# Side-chain requirements for a minibinder against an IS110 family transposase

The target, an IS110 family transposase from Eubacteriales (possibly a single domain of it), has the sequence: MYNAVGIDVSKGKSTVAVLQPAGVIIRKPFNVNHTSSELDELAKYIGSLEGETRVVLECTGRYHEPVVKTLSEAGLFVSAVNPHLIKNFGNNSIRKVKSDPADAKKIARYTLATKIKHVAKN

The starting design, a 93-residue minibinder, has the sequence: SDKNLSYEEYEKLLPLVAFLMYTVLDEGNPTKKESKHIRKVLIKHDKDEKISFREIRRALRAAKRIVKKNKNDKDLQKAFKSYSKEIKKLLNQ

The two are predicted to dock like this:
């Protein structure tokens, strides 16, 4: 069983959603700026979660690179996936109104539902 | 019959079921009692345990009741309709 951390990456900041097995939520979605100190604090927080954790984010341009670098260097399971993978999951989009918290939660649900495997590169 | 899905079709079915059930738990705000069958399916999925079609149908019925109680959440209504239709199609192959 795995905790899922979905990260919706924007220019200079990210929105983070944490979903635990069987739908347990211990923290509402929150923002992280792409500064060294905030990304290090995020890595420590994710590392403090009980059990195995899988961090998933979408590749959108190059904005995700500092997030992937910091979290991976901290020893975390991080997978950066093609945005079309989640968009094309199932027959239809789950939501019509886009927001950073909703997108981060969608990434976290996708992670748990598909039991996403580690992707060692790009 | 409902039990004749190939291994590949079953592997396609379960992620769709789990995604819908996690969505309903998060967006539908159910009580512990209302979500009992949903959580049972998710726990089995997370543990790679076998899930029967009866268990999936039971979880779908529970999800439908939760979604009906959320009349003002049109996005949840549409998501449930879309995903349940796809799931039922796979169950009836």
């Amino acid at each position: 069983m795995y905790n899922a951390v979905g990260i919706d990456v924007s220019k200079g900041k990210s929105t983070v959603a944490v979903l635990q097995p069987a739908g347990v939520i211990i923290r509402k979605p929150f923002n992280v700026n792409h500064t060294s100190s905030e990304l290090d604090e995020l890595a420590k927080y994710i590392g403090s979660l009980e059990g195995e954790t899988r961090v998933v984010l979408e590749c959108t341009g190059r904005y995700h690179e500092p997030v992937v670098k910091t979290l991976s260097e901290a020893g975390l399971f991080v997978s950066a996936v093609n945005p079309h993978l989640i968009k094309n999951f199932g027959n239809n989009s789950i939501r019509k109104v886009k927001s950073d918290p909703a997108d981060a939660k969608k990434i976290a649900r996708y992670t748990l539902a598909t039991k996403i495997k580690h992707v060692a590169k790009n | 019959s409902d039990k004749n899905l190939s291994y590949e079709e079953y592997e396609k079915l379960l992620p769709l079921v789990a995604f819908l059930m996690y969505t309903v738990l998060d967006e539908g705000n159910p009580t512990k009692k209302e979500s009992k069958h949903i959580r049972k399916v998710l726990i089995k999925h997370d543990k790679d345990e076998k899930i029967s079609f009866r268990e999936i149908r039971r979880a779908l019925r529970a999800a439908k009741r939760i979604v009906k109680k959320n009349k003002n959440d049109k996005d949840l209504q549409k998501a449930f309709k879309s995903y349940s239709k796809e799931i039922k199609k796979l169950l009836n192959q």

The site centers on a target helix carrying the basic Lys105 and Arg109, followed by Tyr110, Leu112, Ala113 and Thr114. It is flanked by one loop around Ala22 and another running from Phe89 to Lys96. Binder helix 1 lies against the central helix, helix 2 reaches the Ala22 loop and the target's N-terminus, and helix 4 faces the Phe89 loop.

All structures and binding outcomes here are computational predictions, and none has been measured experimentally. Each mutant is made from and compared with the reference, the best design so far. Mutations always refer to the binder.

## 1. Ala18Gly

Ala18, in helix 1, rests against target Ala113. The glycine mutant is expected to be a much weaker binder, and the starting design remains the reference. No reliable bound model emerges, but glycine removes a packing methyl group and favors helices less, either of which could account for the loss.

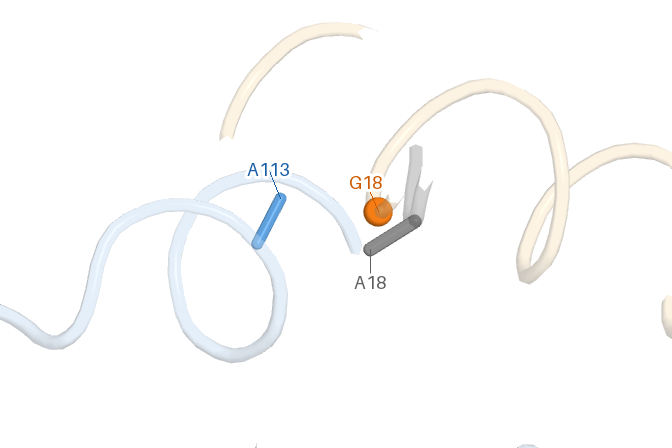
Ala18Gly beside target Ala113, with the old side chain in gray, the new residue in orange and the target in blue. These views use one predicted model apiece and draw its polar contacts as dashes; the discussion ignores those that don't recur across predictions.

## 2. Phe19Leu + Leu25Ile

Binder Phe19 lies among target Phe89, Ile94, Arg109, Tyr110 and Ala113, while binder Leu25, also in helix 1, only grazes target Ala22 and Gly23. The pair is predicted to be deleterious and is dropped. The new contacts are uncertain. Losing the well-surrounded aromatic ring is a plausible cause, although the two mutations cannot be separated.

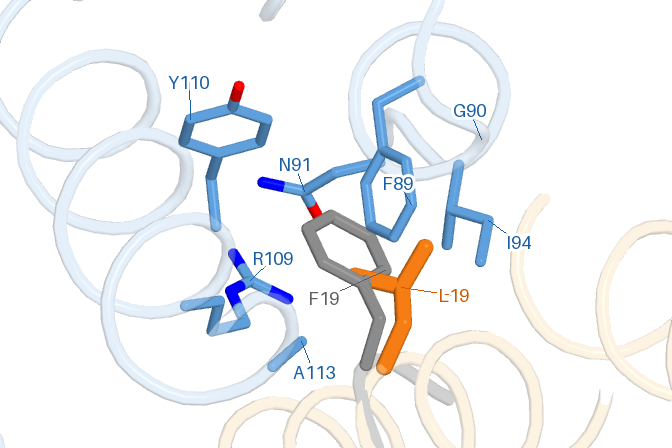
Phe19Leu among target residues including Phe89, Arg109, Tyr110 and Ala113.

## 3. Pro15Trp + Glu86His

Pro15, in helix 1, sits against target Phe89 and Thr114, and Glu86, in helix 4, lies at the fringe of target Asn91. This mutant is expected to be a weaker binder, so the reference stands. It cannot be placed on the target with confidence. Tryptophan may be too large for the space proline occupies, but the histidine could also contribute.

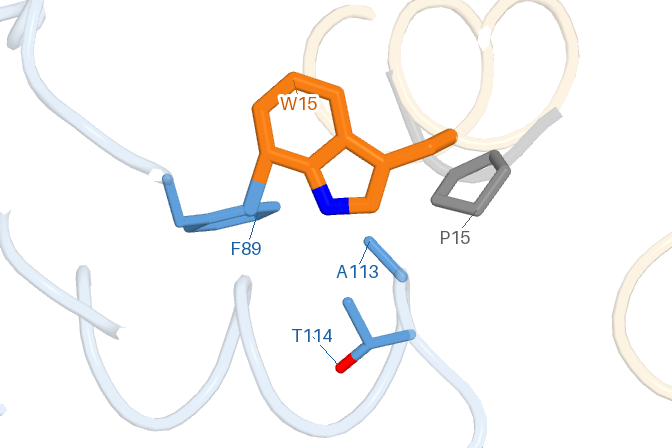
Pro15Trp with target Phe89, Ala113 and Thr114.

## 4. Ser82His

Ser82, in helix 4, touches target Asn92 and hydrogen-bonds to it. Histidine is predicted to be roughly neutral and is not adopted. It hydrogen-bonds to the backbone of target Gly90 and Asn91 and lies against Asn92 and Ile94, apparently trading one set of loop contacts for another of similar value.

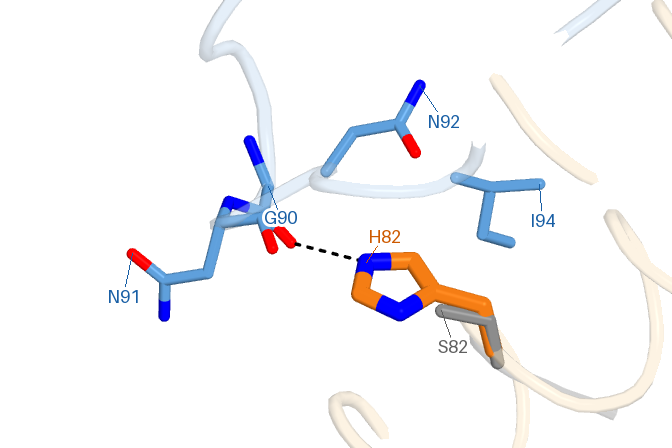
Ser82His with target Gly90, Asn91, Asn92 and Ile94.

## 5. Ser82Lys

The same serine, the partner of target Asn92, now becomes lysine. A weaker binder is expected, and serine stays. There is no dependable model of the new contacts, though a positive charge may be unwelcome near a target loop that carries Arg95 and Lys96.

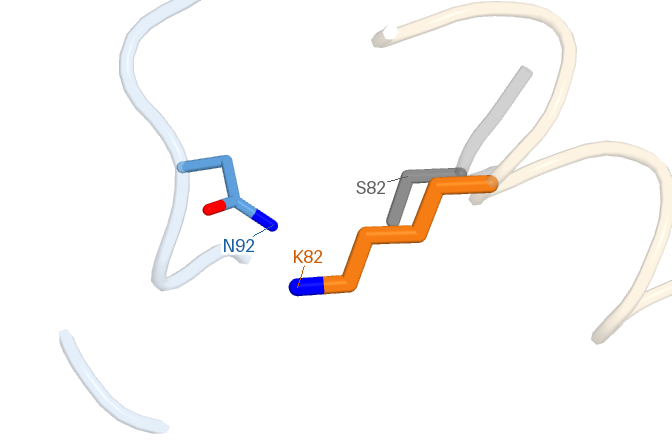
Ser82Lys beside target Asn92.

## 6. Pro15Phe + Leu16Lys

Both of these helix 1 residues contact target Phe89, and Pro15 also meets target Thr114. The combination is predicted to be strongly deleterious and is discarded. The bound arrangement is unresolved. Added bulk at position 15, a charged side chain in place of leucine at position 16, or both could disrupt this largely nonpolar patch.

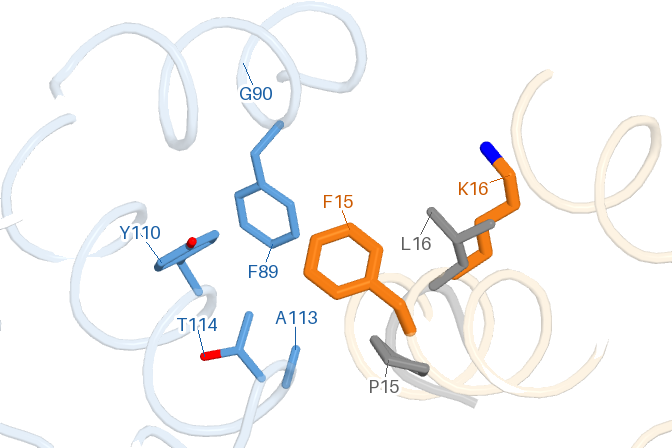
Pro15Phe + Leu16Lys with target residues including Phe89, Tyr110 and Thr114.

## 7. Asp46Ser

Asp46, in helix 2, presses against target Met1 and Pro21. The serine mutant is expected to be a much stronger binder and becomes the reference. Serine only brushes those residues, while binder Asp26 shifts its packing from target Arg109 to target Ile25. The contacts alone do not explain so large a gain. One possibility is that serine avoids the cost of stripping water from a carboxylate beside nonpolar groups.

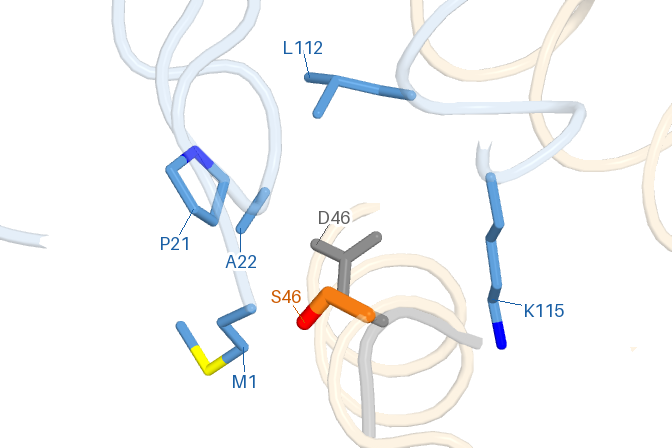
Asp46Ser with target residues including Met1, Pro21 and Ala22.

## 8. Asp26Asn

Asp26, in helix 1, forms salt bridges with target Lys105 and Arg109 and touches target Ile25. Its uncharged counterpart is predicted to be deleterious, so aspartate is retained. Asparagine hydrogen-bonds to target Arg109 and the Gly23 backbone, but binder Tyr22 and Arg39 lose their hydrogen bonds to the target Ala22 backbone. Since the shape hardly changes, the missing charge is the likely cause, even though binder Glu27 picks up a salt bridge to target Lys105.

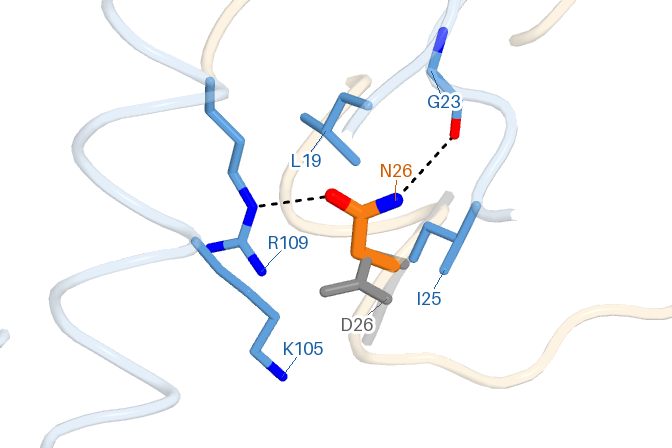
Asp26Asn with target Leu19, Gly23, Ile25, Lys105 and Arg109.

## 9. Phe19Ile

In the reference, binder Phe19 contacts target Phe89, Arg109, Tyr110 and Ala113. With isoleucine, the design is expected to be a much weaker binder and is set aside. No trustworthy complex is obtained. A β-branched side chain probably cannot replace the broad face of the ring, and it may fit the helix less comfortably.

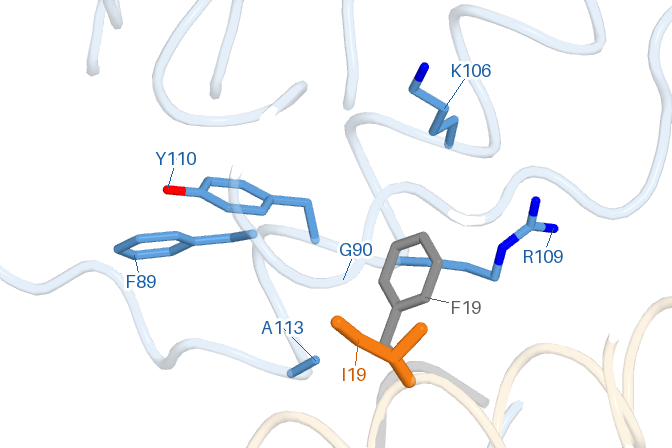
Phe19Ile among target residues including Phe89, Arg109, Tyr110 and Ala113.

## 10. Tyr10Arg + Phe19Tyr

Tyr10, in helix 1, has no persistent target contact, whereas Phe19 occupies the site just described. Together the mutations are predicted to be beneficial, and both enter the reference. Tyr19 keeps the ring's contacts, and Arg10, like the tyrosine it replaces, finds no steady partner. Binder Thr23 gains a hydrogen bond to target Arg109, while binder Tyr22 loses one to the target Ala22 backbone. The result fits an aromatic preference at position 19, but the gain cannot be assigned to either mutation.

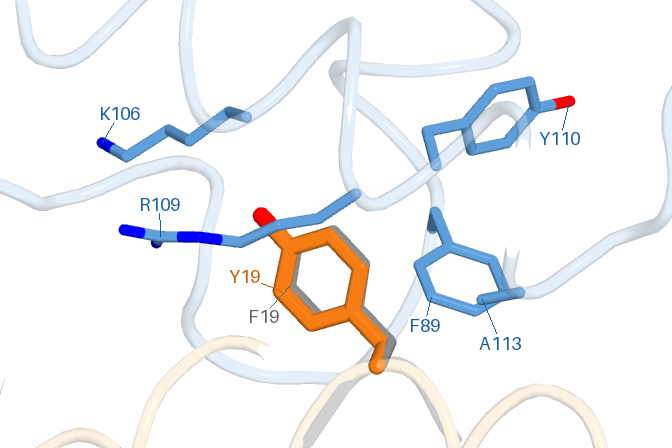
Phe19Tyr with target Phe89, Lys106, Arg109, Tyr110 and Ala113.

## 11. Ala79Tyr

Ala79, in helix 4, touches target Ile94 in the starting design but has no lasting contact in the current reference. The tyrosine mutant is expected to be a stronger binder and is carried forward. Tyr79 lies against target Asn91, Ser93 and Ile94 and hydrogen-bonds to the Asn91 backbone. Binder Tyr19 now hydrogen-bonds to the target Asn92 backbone, and binder Glu27 meets target Ile94. The larger side chain appears to span a gap and hold the loop where helix 1 can also engage it.

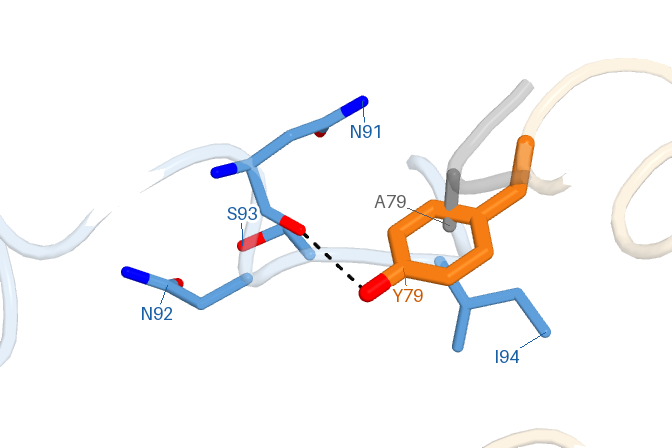
Ala79Tyr with target Asn91, Asn92, Ser93 and Ile94.

## 12. Asp26His + Glu86Leu

Asp26 still pairs with target Lys105 and Arg109, while Glu86 makes no stable contact. This double mutation is predicted to be strongly deleterious and is rejected. His26 contacts target Leu19 and Ile25 and hydrogen-bonds to target Arg109 and the Gly23 backbone, but it forms no salt bridge. Leu86 does not engage the target. Position 26 is the likelier source of the loss, although this mutant does not isolate it.

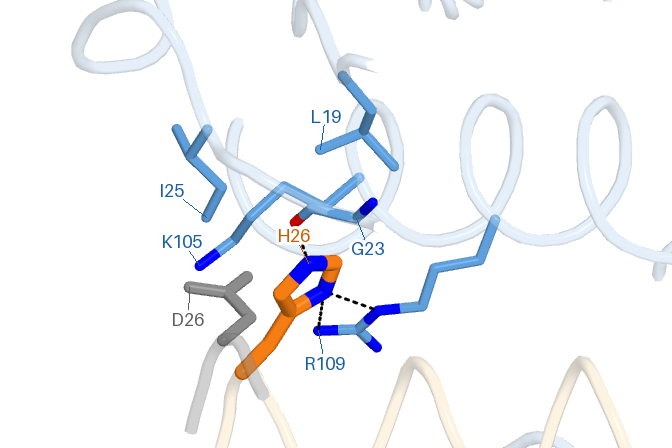
Asp26His with target Leu19, Gly23, Ile25, Lys105 and Arg109.

## 13. Tyr79Asn

Tyr79 lies along target Asn91, Ser93 and Ile94. Asparagine is expected to give a weaker binder, so tyrosine is kept. Asn79 holds no steady contact, and the links from binder Tyr19 to target Asn92 and from binder Glu27 to target Ile94 disappear. Polarity alone seems insufficient without the reach and surface of the ring.

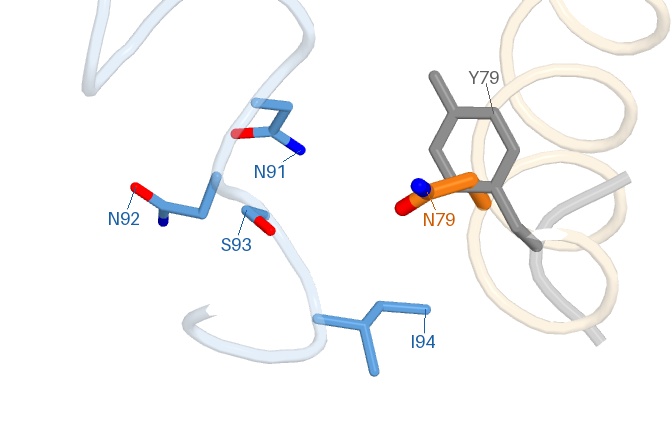
Tyr79Asn with target Asn91, Asn92, Ser93 and Ile94.

## 14. Asp26Val

The aspartate that bridges target Lys105 and Arg109 is here replaced by a small hydrophobic residue. The mutation is predicted to be strongly deleterious, leaving the reference unchanged. Valine touches target Ile25, Lys105 and Arg109 but cannot pair with either charge, and binder Arg39 loses its hydrogen bond to the target Gly23 backbone. As with asparagine and histidine, contact appears to be a poor substitute for charge.

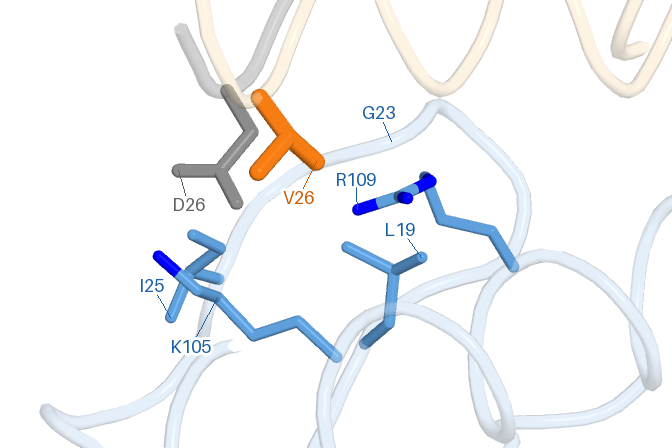
Asp26Val with target Leu19, Gly23, Ile25, Lys105 and Arg109.

## 15. Glu86Asn

Glu86 has no regular partner on the target. Its replacement is predicted to be about neutral and is not taken up. Asn86 is equally unengaged, suggesting that this position contributes little to the interface.

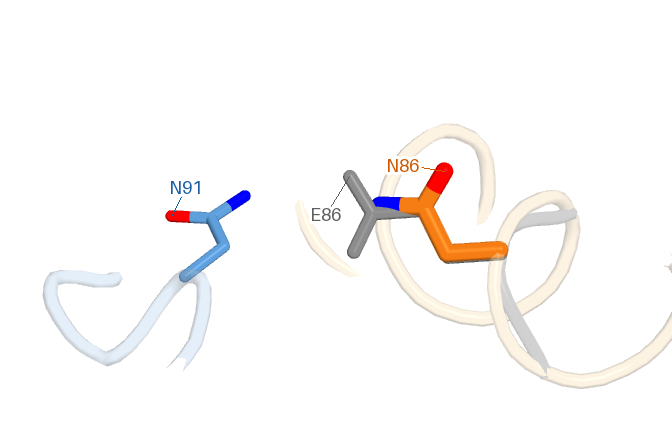
Glu86Asn with target Asn91.

## 16. Tyr22Ile

Binder Tyr22, in helix 1, fits among target Leu19, Gly23, Arg109 and Leu112. The isoleucine mutant is expected to be a much weaker binder and is not retained. Ile22 keeps the other contacts but misses target Leu19, and binder Arg39 loses its hydrogen bonds to the backbone of target Ala22 and Gly23. The ring probably both fills this space and helps seat the neighboring loop.

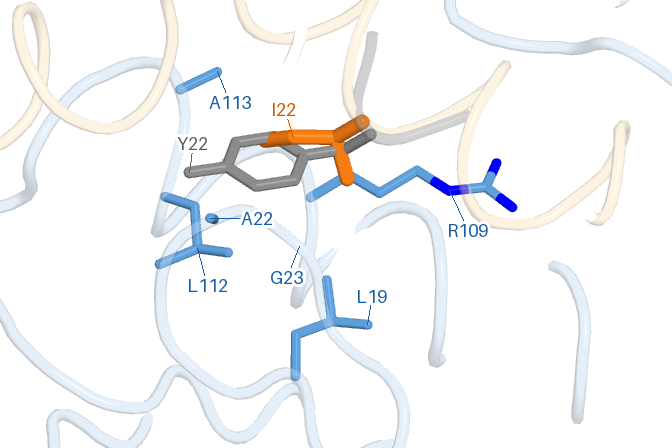
Tyr22Ile with target residues including Leu19, Gly23, Arg109 and Leu112.

## What the target wants from a binder

The best design overall carries Tyr10Arg + Phe19Tyr + Asp46Ser + Ala79Tyr. Its interface is modeled with confidence, and it is expected to be a much stronger binder than the starting design.

Its sequence is: SDKNLSYEEREKLLPLVAYLMYTVLDEGNPTKKESKHIRKVLIKHSKDEKISFREIRRALRAAKRIVKKNKNDKDLQKYFKSYSKEIKKLLNQ

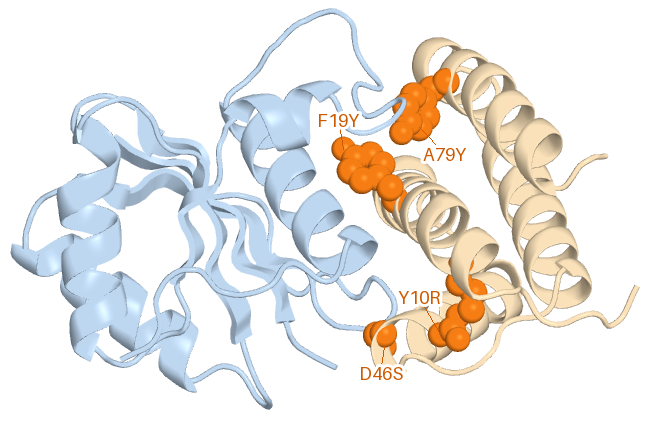
The final complex, with the target in pale blue, the binder in pale orange and the side chains that differ from the start as orange spheres.

The predictions favor an interface carried by binder helix 1, with aromatic residues at positions 19 and 22 against the target helix and aspartate at 26 to pair with target Lys105 and Arg109. They also favor keeping Ala18 against target Ala113 and, on the less direct evidence of double mutants, Pro15 and Leu16 against target Phe89. On the flanks, they prefer a small, uncharged serine at 46 beside target Met1 and a tyrosine at 79 that reaches the target's Asn91 to Ile94 segment.

The same predictions argue against glycine at 18, aliphatic replacements at 19 or 22, loss of the negative charge at 26, a short side chain at 79 and lysine at 82. Bulky rings at 15 and lysine at 16 are also suspect. Histidine at 82 and asparagine at 86 appear to be tolerated, with no predicted advantage.